# LRAT domain-containing protein (*Acinetobacter wuhouensis*): minibinder notes

Target sequence: MLDHVTLKAGSALKHSLKDKVKPRVGSVVFCRLGLNQVEHTGIYVGYNKIIHLEGDGHVRTVSPEVFLARLGGFNKITAHSIYVACKNGKPIHSSKAAMKAKIYGAHKTNYALFSNNCHKFSSGCVTGNRDNKDSFFSLLESTLKQNHYGLTEWKIWDL

Starting binder, the first template: DKELQKKVNRSKVFAAMLYVLQQRALRNGGSAADANGTDLSKLTDADFSADELAEARKLFPDFQKVFNEYLEEKRQQQQQQ

Here is the predicted structure of the unmutated complex.
Amino acid sequence: MLDHVTLKAGSALKHSLKDKVKPRVGSVVFCRLGLNQVEHTGIYVGYNKIIHLEGDGHVRTVSPEVFLARLGGFNKITAHSIYVACKNGKPIHSSKAAMKAKIYGAHKTNYALFSNNCHKFSSGCVTGNRDNKDSFFSLLESTLKQNHYGLTEWKIWDL
Amino acid sequence: DKELQKKVNRSKVFAAMLYVLQQRALRNGGSAADANGTDLSKLTDADFSADELAEARKLFPDFQKVFNEYLEEKRQQQQQQ
């Protein structure tokens, strides 16, 4: 029982810790909020920038440092790493996802379609479906695995 | 698969609680980011107004059921301590 699960977990952990990656244009990325209790996703768009939907409903372009949410200085340690969507160990490239993220970032009228939900935003960028139901990280993750985006694992961003 | 469903449900509860706290911060003239460092595991239904719980119920259909199950699980874990 534990040997198979342990080997996969050990192997995945080993790759995450030692084989960090840099995102590619269109990579979905995430960090954790709420003392590592909630995932928050966005789209890497190149030039060390992430586009994401923030809790106030605005789509913003931010640095990785701002994406980690800096937490206003009262809890700086809760978002320690950014994770990058990978297929077979390599960060996923999607020029279409990055382009949609840029388009949505430039046009505020599209924000209402995502119901202030970062995962719906990220899914919309990848799938092109603005009416998707991927309101939770688990649903987004399932979509990314089943879509030809082809998610197989997350790896830590080598900042 | 009971363990996986519990993890998914807990994640949904935490996401809903964080969302509600972000909206509270905005209503109070602050930033949504002000809520991002909250230890959500320390909260119960007593930490939210009726309007805030109604907000959370709009996020997914089974919120109240899942939240109650989470709170009961939390209470039982504390009693075995």

Every structure and every binding outcome on this page was computed from predicted models; nothing was measured in the lab.

## Around the target's Leu33 and Phe136

The first mutant carried Asp34→Phe/Asn36→Tyr/Leu40→Arg/Phe60→Trp. In the template, Asn36 on binder helix 2 touched target Leu33 and Leu71, and its backbone hydrogen-bonded to the backbone of Gly34. Leu40, in the loop that follows, lay against target Gln37 and hydrogen-bonded to it through its backbone. Phe60, in a later loop, met target Phe136, while Asp34 had no steady contact. Predicted binding was much weaker, and the template stayed as it was. The model no longer placed the binder reliably, so no new contacts could be read. Arg40 put a charge where a nonpolar side chain had been, a plausible cost, but four edits came together.

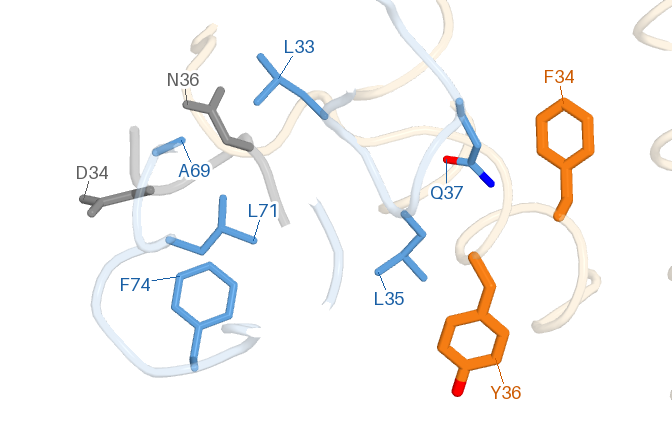
Close-up of Asn36→Tyr and Asp34→Phe laid onto the template's pose, with the old side chains gray, the new ones orange and target residues including Leu33, Leu71 and Phe74 blue. In every panel, a dashed line is a polar contact in that particular model; the discussion ignores those that don't recur across predictions.

Next came Lys12→His/Leu18→Glu, both on helix 1. Lys12 had rested against target Phe136, and Leu18 against target Leu33 and Val38. The modelled interaction got much weaker, and neither edit was kept. Again there was no trustworthy placement to inspect. Glu18 probably suited the spot poorly, since it set a negative charge against two nonpolar target residues, though the share due to His12 is unknown.

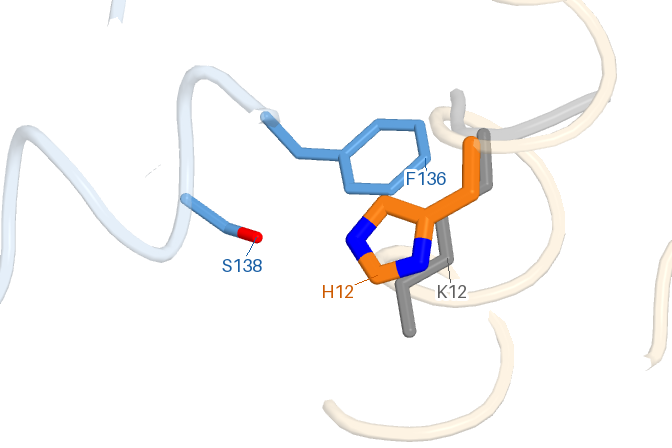
Close-up of Lys12→His laid onto the template's pose, with target Phe136 and Ser138.

Another mutant changed four positions along helix 1: Ala15→Ile/Tyr19→Phe/Gln22→Phe/Leu26→Phe. In the template, Ala15 touched target Phe136 and Leu26 touched target Asp56. Tyr19 made only slight contact with target Asn116, as did Gln22 with target Gly55. The edits were predicted to destabilize the complex by a large margin, so the template was unchanged. The binder's position became too uncertain to show what the new side chains did, and the old contacts alone don't say which edit mattered.

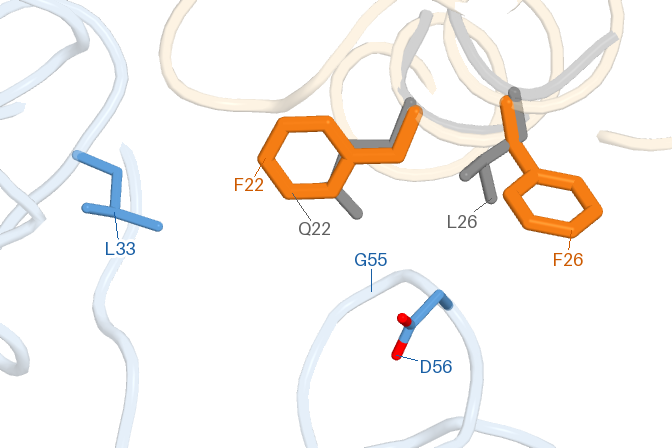
Close-up of Leu26→Phe and Gln22→Phe laid onto the template's pose, with target Leu33, Gly55 and Asp56.

## Along the target strand at Gln37

Phe14→Lys/Asn36→Tyr/Asp39→Lys/Leu40→Asn altered helix 1, helix 2 and the loop after it. Phe14 had lain against target Gln37. Asp39 had touched target Leu35 and hydrogen-bonded to Gln37, beside the Leu40 contacts with that same glutamine. Asn36 had its contacts with Leu33, Leu71 and Gly34. Predicted binding was much weaker, and the mutant was dropped. With no dependable model of the new interface, the reason is a guess: Lys39 replaced an acidic group with a basic one, which may have cost the bond to Gln37.

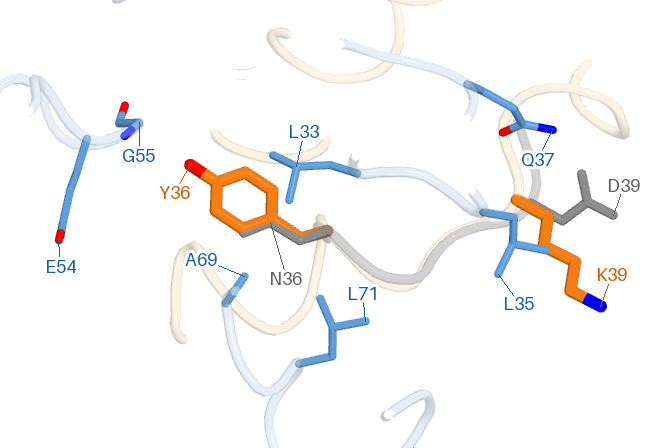
Close-up of Asn36→Tyr and Asp39→Lys laid onto the template's pose, with target residues including Leu33, Leu35, Gln37 and Glu54.

The following mutant was Phe14→Ala/Ala15→Ile/Asp34→Tyr/Asn36→Lys. The residues replaced included the Phe14 contact with target Gln37, the Ala15 contact with target Phe136, and Asn36 with its contacts at Leu33, Leu71 and Gly34; Asp34 had none that was steady. Predicted binding was about the same, and the template was retained.

Here the model could be read, and the binder had shifted. Ala14 made slight contact with target Gln37 and Val38, Ile15 touched both Val38 and Phe136, and neither Tyr34 nor Lys36 found a steady partner. Binder Leu4 now met target Ser138, Leu139 and Ser142. In exchange, Gln23 lost its hydrogen bond to the backbone of Gly55, Leu26 its contact with Asp56, and Asp39 its bond to Gln37. The new nonpolar contacts may have offset these losses.

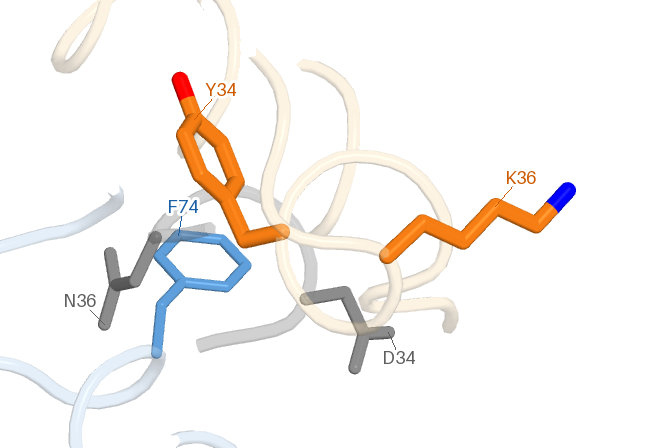
Close-up of Asn36→Lys and Asp34→Tyr, with the old binder laid onto the new pose and target Phe74 drawn.

Leu26→His/Asn36→Ile/Asp39→Met/Leu40→Tyr was tested on the same template. Leu26 had touched target Asp56, Asn36 had joined Leu33, Leu71 and Gly34, and Asp39 and Leu40 had both engaged Gln37. This mutant was predicted to destabilize the complex strongly and was not carried forward. No firm arrangement emerged from the model. Met39 lacks the acidic group that had bonded to Gln37, which may be part of the answer, but the other three edits could also have contributed.

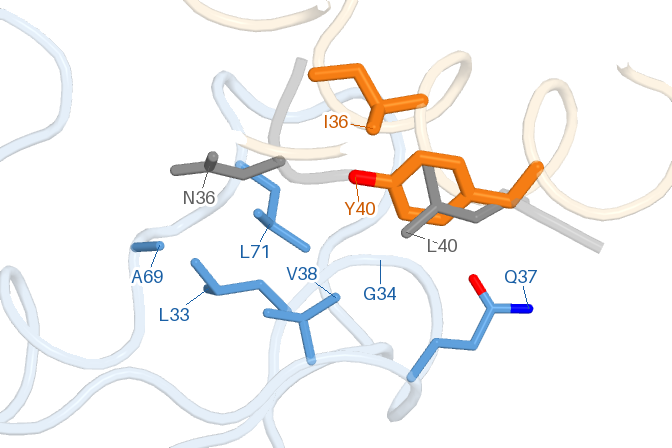
Close-up of Asn36→Ile and Leu40→Tyr laid onto the template's pose, with target residues including Leu33, Gly34, Gln37 and Val38.

## Helix 2 between Gly55 and Asn75

With Gln22→Lys/Leu26→Thr/Ala32→Arg/Gly37→Lys, the edits reached both ends of helix 2. Ala32 had sat against target Gly55, close to where Gln22 made its light contact, and Leu26 had touched Asp56. Gly37 had hydrogen-bonded to target Asn75 through its backbone. The modelled interaction got much weaker, leaving the template in place. Where the new side chains would settle could not be determined. Arg32 is far larger than alanine and may have crowded the contact at Gly55, although nothing separates it from the other edits.

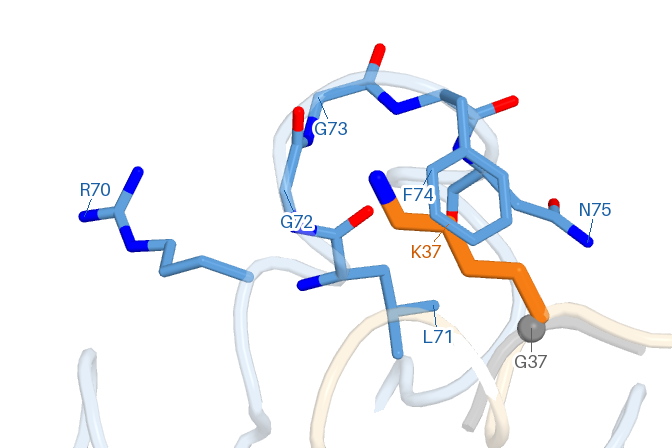
Close-up of Gly37→Lys laid onto the template's pose, with target residues including Arg70, Leu71, Phe74 and Asn75.

Two neighbors on helix 2 changed together in Asn36→Phe/Gly37→Trp. Before the edits, Asn36 touched target Leu33 and Leu71 and shared a backbone hydrogen bond with Gly34, while the backbone of Gly37 bonded to Asn75. Predicted binding fell sharply, and both edits were discarded. The computed pose was too unsure to yield contacts. Trp37 is very bulky for a place that had held a glycine, so crowding is a reasonable suspicion, with Phe36 not excluded.

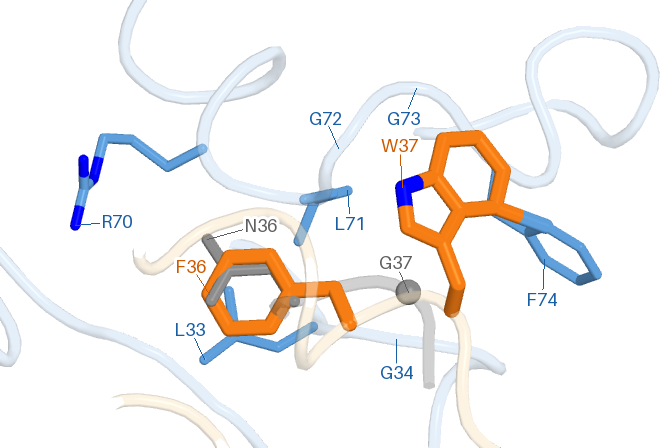
Close-up of Asn36→Phe and Gly37→Trp, with target residues including Leu33, Gly34, Leu71 and Phe74.

## The face of helix 1

Ser11→Lys/Phe14→Gln/Tyr19→Asn/Asp34→Ile came next. Ser11 had brushed target Glu39, Phe14 had lain on Gln37, and Tyr19 had grazed Asn116; Asp34 had no steady contact. The outcome was much weaker predicted binding, and the template persisted. The binder could not be placed with confidence. The contacts don't explain the fall: a lysine near Glu39 would ordinarily be expected to help, and the effects of the other edits cannot be told apart.

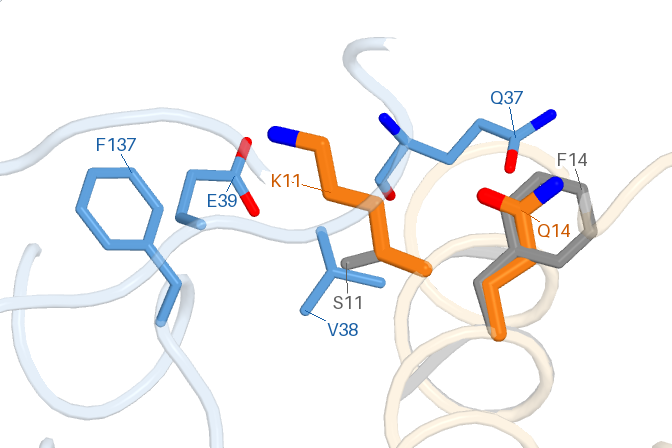
Close-up of Ser11→Lys and Phe14→Gln laid onto the template's pose, with target Gln37, Val38, Glu39 and Phe137.

Leu18→Lys/Leu26→Ile returned to two helix 1 leucines, the first against target Leu33 and Val38, the second against Asp56. This mutant, too, was predicted to destabilize the complex greatly, and the template kept both leucines. Its interface could not be resolved. Lys18 brought a charge to a nonpolar contact, likely a poor exchange, though Ile26 may have played a part.

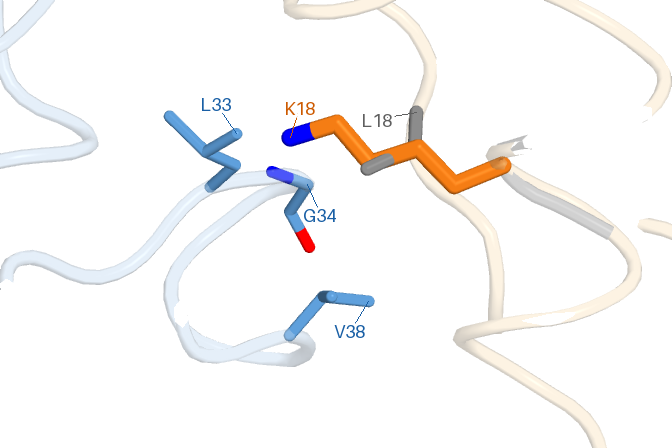
Close-up of Leu18→Lys laid onto the template's pose, with target Leu33, Gly34 and Val38.

In Leu18→Ala/Asp39→His, the same leucine was shortened, and the aspartate that touched Leu35 and hydrogen-bonded to Gln37 became histidine. The modelled interaction got much weaker, and the template was not updated. Once more the new contacts were indeterminate. Ala18 offers much less nonpolar surface to Leu33 and Val38, which could account for some of the loss; His39 could account for the rest.

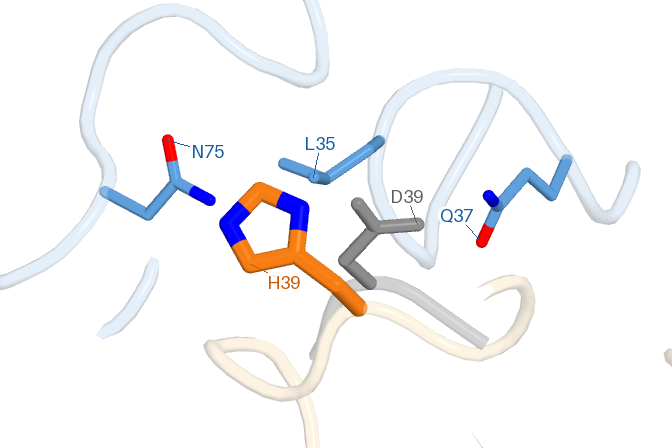
Close-up of Asp39→His laid onto the template's pose, with target Leu35, Gln37 and Asn75.

Gln22→Asp/Asp34→Thr involved one residue with slight contact, Gln22 near target Gly55, and one with no steady contact, Asp34. Even so, predicted binding was much weaker, and neither edit survived. The model did not settle on a clear pose. Suspicion leans toward position 22, the only one of the two at the interface, but such a thin contact does not explain so large a drop.

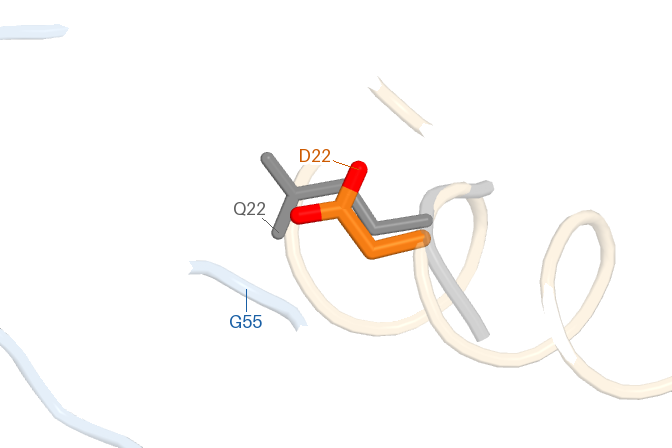
Close-up of Gln22→Asp laid onto the template's pose, with target Gly55.

## From Phe136 across to Gly55

The mutant Lys12→Met/Gln22→Ser/Ser41→Met/Phe60→Tyr altered both binder residues that touched target Phe136, Lys12 and Phe60. It also changed Gln22, lightly placed near Gly55, and Ser41, lightly placed near Gln37. It was predicted to destabilize the complex by a wide margin, and the template remained. The binder's placement was again unreliable. Met12 lacks the positive charge of lysine, which can sit well beside an aromatic ring; that may have mattered, among four edits.

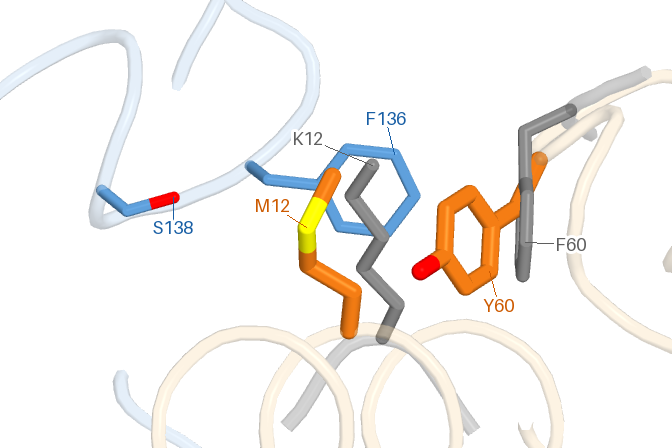
Close-up of Lys12→Met and Phe60→Tyr, with target Phe136 and Ser138.

Lys12→Gln/Gln22→Val/Leu26→Phe/Leu40→Phe affected the contacts with Phe136, Gly55, Asp56 and Gln37, in that order. Predicted binding dropped heavily, so the template was left alone. No contacts could be assigned with assurance. Gln12 also lacks lysine's positive charge, which would fit the same inference at Phe136, but the evidence is no cleaner than before.

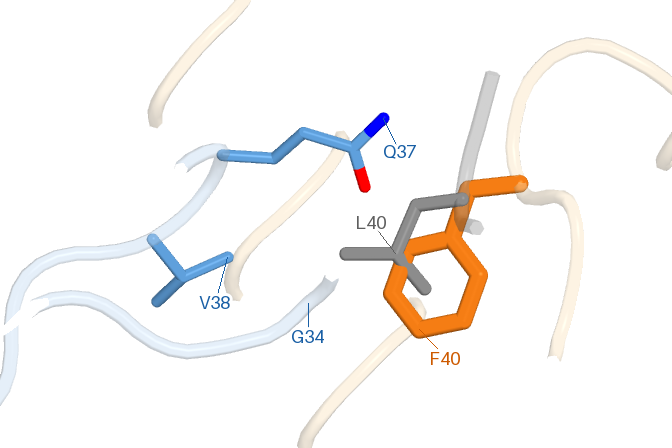
Close-up of Leu40→Phe laid onto the template's pose, with target Gly34, Gln37 and Val38.

Gln22→Met/Leu40→Asn paired the light contact at Gly55 with the leucine that lay on Gln37 and bonded to it through its backbone. The modelled interaction got much weaker, and the edits were set aside. The predicted complex was poorly defined. Asn40 is smaller and more polar than leucine, so it probably gave up nonpolar contact, with Met22 an unresolved second factor.

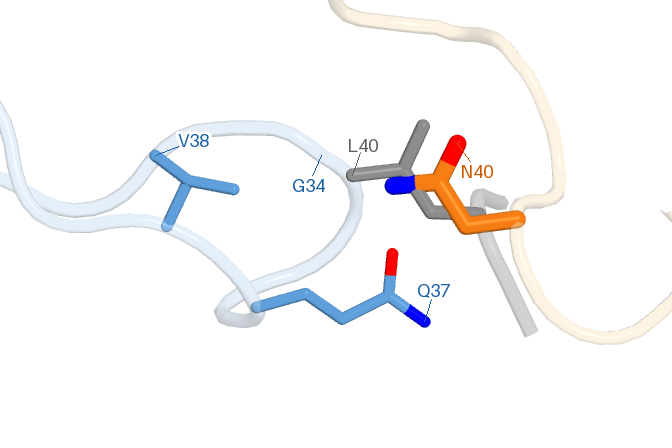
Close-up of Leu40→Asn laid onto the template's pose, with target Gly34, Gln37 and Val38.

Gln23→Asn/Leu26→Arg/Asp39→Thr/Leu59→Met began with a helix 1 glutamine whose side chain hydrogen-bonded to the backbone of target Gly55. Leu26 had touched Asp56, Asp39 had engaged Leu35 and Gln37, and Leu59 on helix 3 had no steady contact. Much weaker binding was predicted, and the template held. The new interface stayed unclear. Asn23 is shorter than glutamine and may not have reached Gly55, though it was one edit of four.

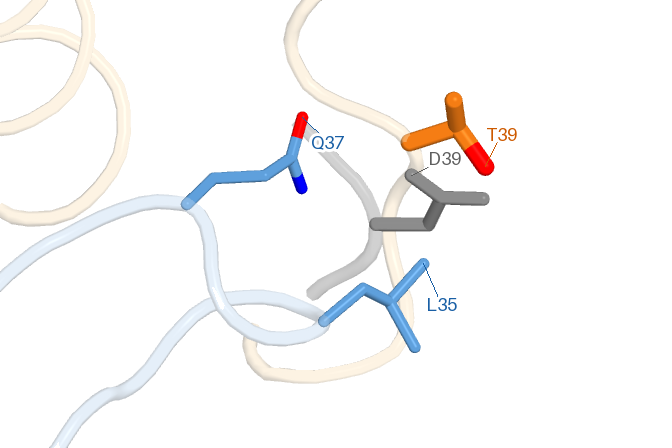
Close-up of Asp39→Thr, with target Leu35 and Gln37.

## Helix 1 beside Ser135

Ala15→Gln/Gln77→Glu joined a helix 1 residue that touched target Phe136 to a helix 4 residue with no steady target contact. Predicted binding was stronger, and both edits entered the template. Gln15 now touched target Val38 as well as Phe136, and its side chain hydrogen-bonded to the backbone of Ser135. Glu77 still had no steady contact. The added polar bond is the likeliest reason for the gain, although the two edits were never separated.

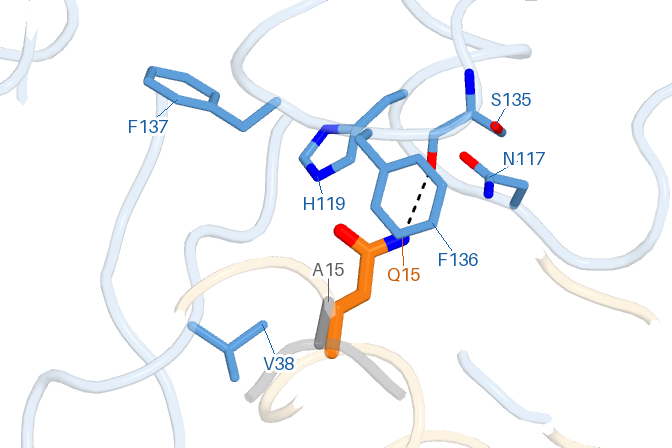
Close-up of Ala15→Gln, with target residues including Val38, His119, Ser135 and Phe136.

## Leu33 and the end of helix 2

On this new template came Ala16→Thr/Leu18→Phe/Asn36→Tyr/Gly37→Ser. Ala16 had no steady contact, and Leu18 lay against target Leu33 and Val38. Asn36 touched Leu33 and Arg70, shared a backbone hydrogen bond with Gly34, and bonded through its side chain to the backbone of Arg70. Gly37 had only light contacts, among them Leu35 and Asn75.

The edits were predicted to stabilize the complex, and all four were carried forward. Phe18 kept the contacts with Leu33 and Val38. Tyr36 touched Leu33, Arg70 and Leu71 but gave up both hydrogen bonds of Asn36. Ser37 met Phe74, and Thr16 lightly touched Phe136. Elsewhere, Gln15 gained a hydrogen bond to His119, while Gln23 lost its bond to Gly55. Larger aromatic surfaces near Leu33 may have outweighed the lost bonds, but no single edit can take the credit.

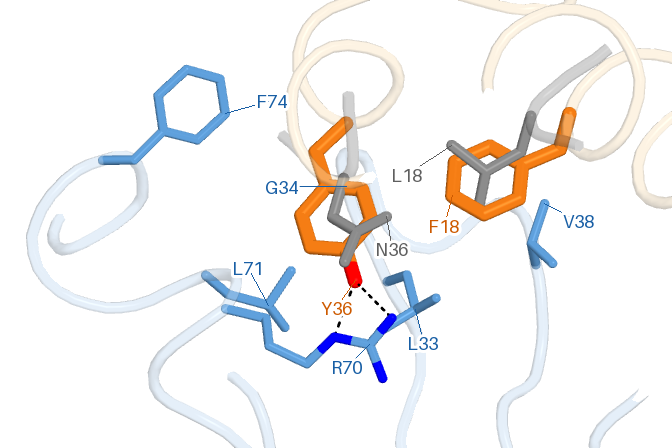
Close-up of Asn36→Tyr and Leu18→Phe, with target residues including Leu33, Val38, Arg70 and Leu71.

## Helix 3 beside Ser115

Thr38→Ile/Leu59→Lys altered two residues with light contacts: Thr38 near target Leu35 and Gln37, and Leu59 near Asn117, Ser135 and Phe136. The modelled interaction got stronger, and the template took up both edits. Ile38 kept the same light contacts, whereas the side chain of Lys59 hydrogen-bonded to the backbone of Ser115.

Other contacts moved as well. Ser11 gained a hydrogen bond to Glu39, Tyr19 settled against Asn116, and Tyr36 reached Ala69 while leaving Arg70 and Leu71. Ser37 lost Phe74. The new polar bond from Lys59 probably helped, though Ile38 was not tested apart from it.

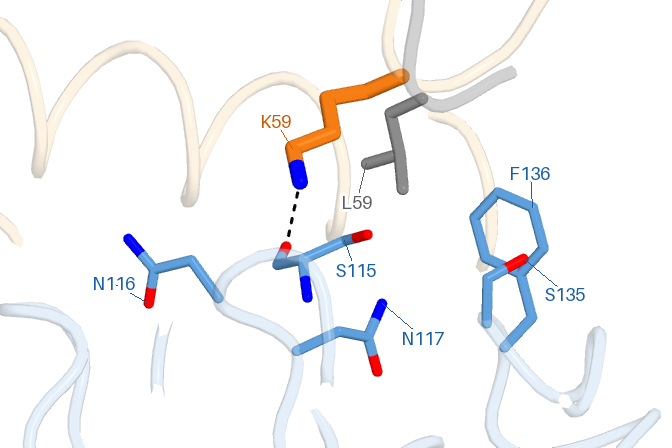
Close-up of Leu59→Lys, with target residues including Ser115, Asn116, Ser135 and Phe136.

## The final complex

That mutant was the overall best, with much stronger predicted binding than the starting binder. It carries Ala15→Gln/Ala16→Thr/Leu18→Phe/Asn36→Tyr/Gly37→Ser/Thr38→Ile/Leu59→Lys/Gln77→Glu.

Final binder sequence: DKELQKKVNRSKVFQTMFYVLQQRALRNGGSAADAYSIDLSKLTDADFSADELAEARKKFPDFQKVFNEYLEEKRQEQQQQ

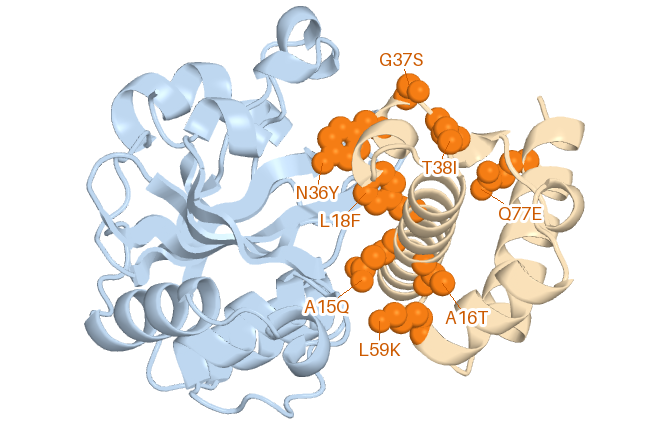
The whole final complex, with the target pale blue, the binder pale orange and the side chains that differ from the start shown as orange spheres.

## What this target wants from a binder

The predictions favor a helix 1 that offers nonpolar bulk to target Leu33 and Val38. Leucine and phenylalanine at position 18 both gave confident models, while glutamate, lysine and alanine appeared only in much weaker mutants. Beside Phe136, they favor Lys12 and Phe60, whose replacements all came in failing combinations. Gln15 adds a polar bond at Ser135, and Lys59 does the same at Ser115; both arrived in stronger mutants, each with a companion edit.

Near target Gln37, the predictions favor keeping Asp39 for its hydrogen bond and Leu40 for its contact. Every substitution tried at either position accompanied a large loss. The same holds for Gln22, Gln23 and Leu26 near Gly55 and Asp56, although Gln22 touches so little that its apparent importance is unexplained. Phe14 looks useful but less strict, since alanine there occurred in a mutant with unchanged predicted binding.

Helix 2 depends more on context. Tyr36 belonged to two much weaker mutants and later to a stronger one, so tyrosine is favored only alongside the final surroundings. At position 37, a small residue seems best: glycine and serine fit the confident models, while lysine and tryptophan came with large losses. Ala32, against Gly55, also looks best left small.

What to avoid, then, is charge or lost bulk at position 18, loss of the acid at 39, and large side chains at 32 and 37. Most of these edits were tested in groups, so each lesson is a lead for single-edit tests, not a settled rule.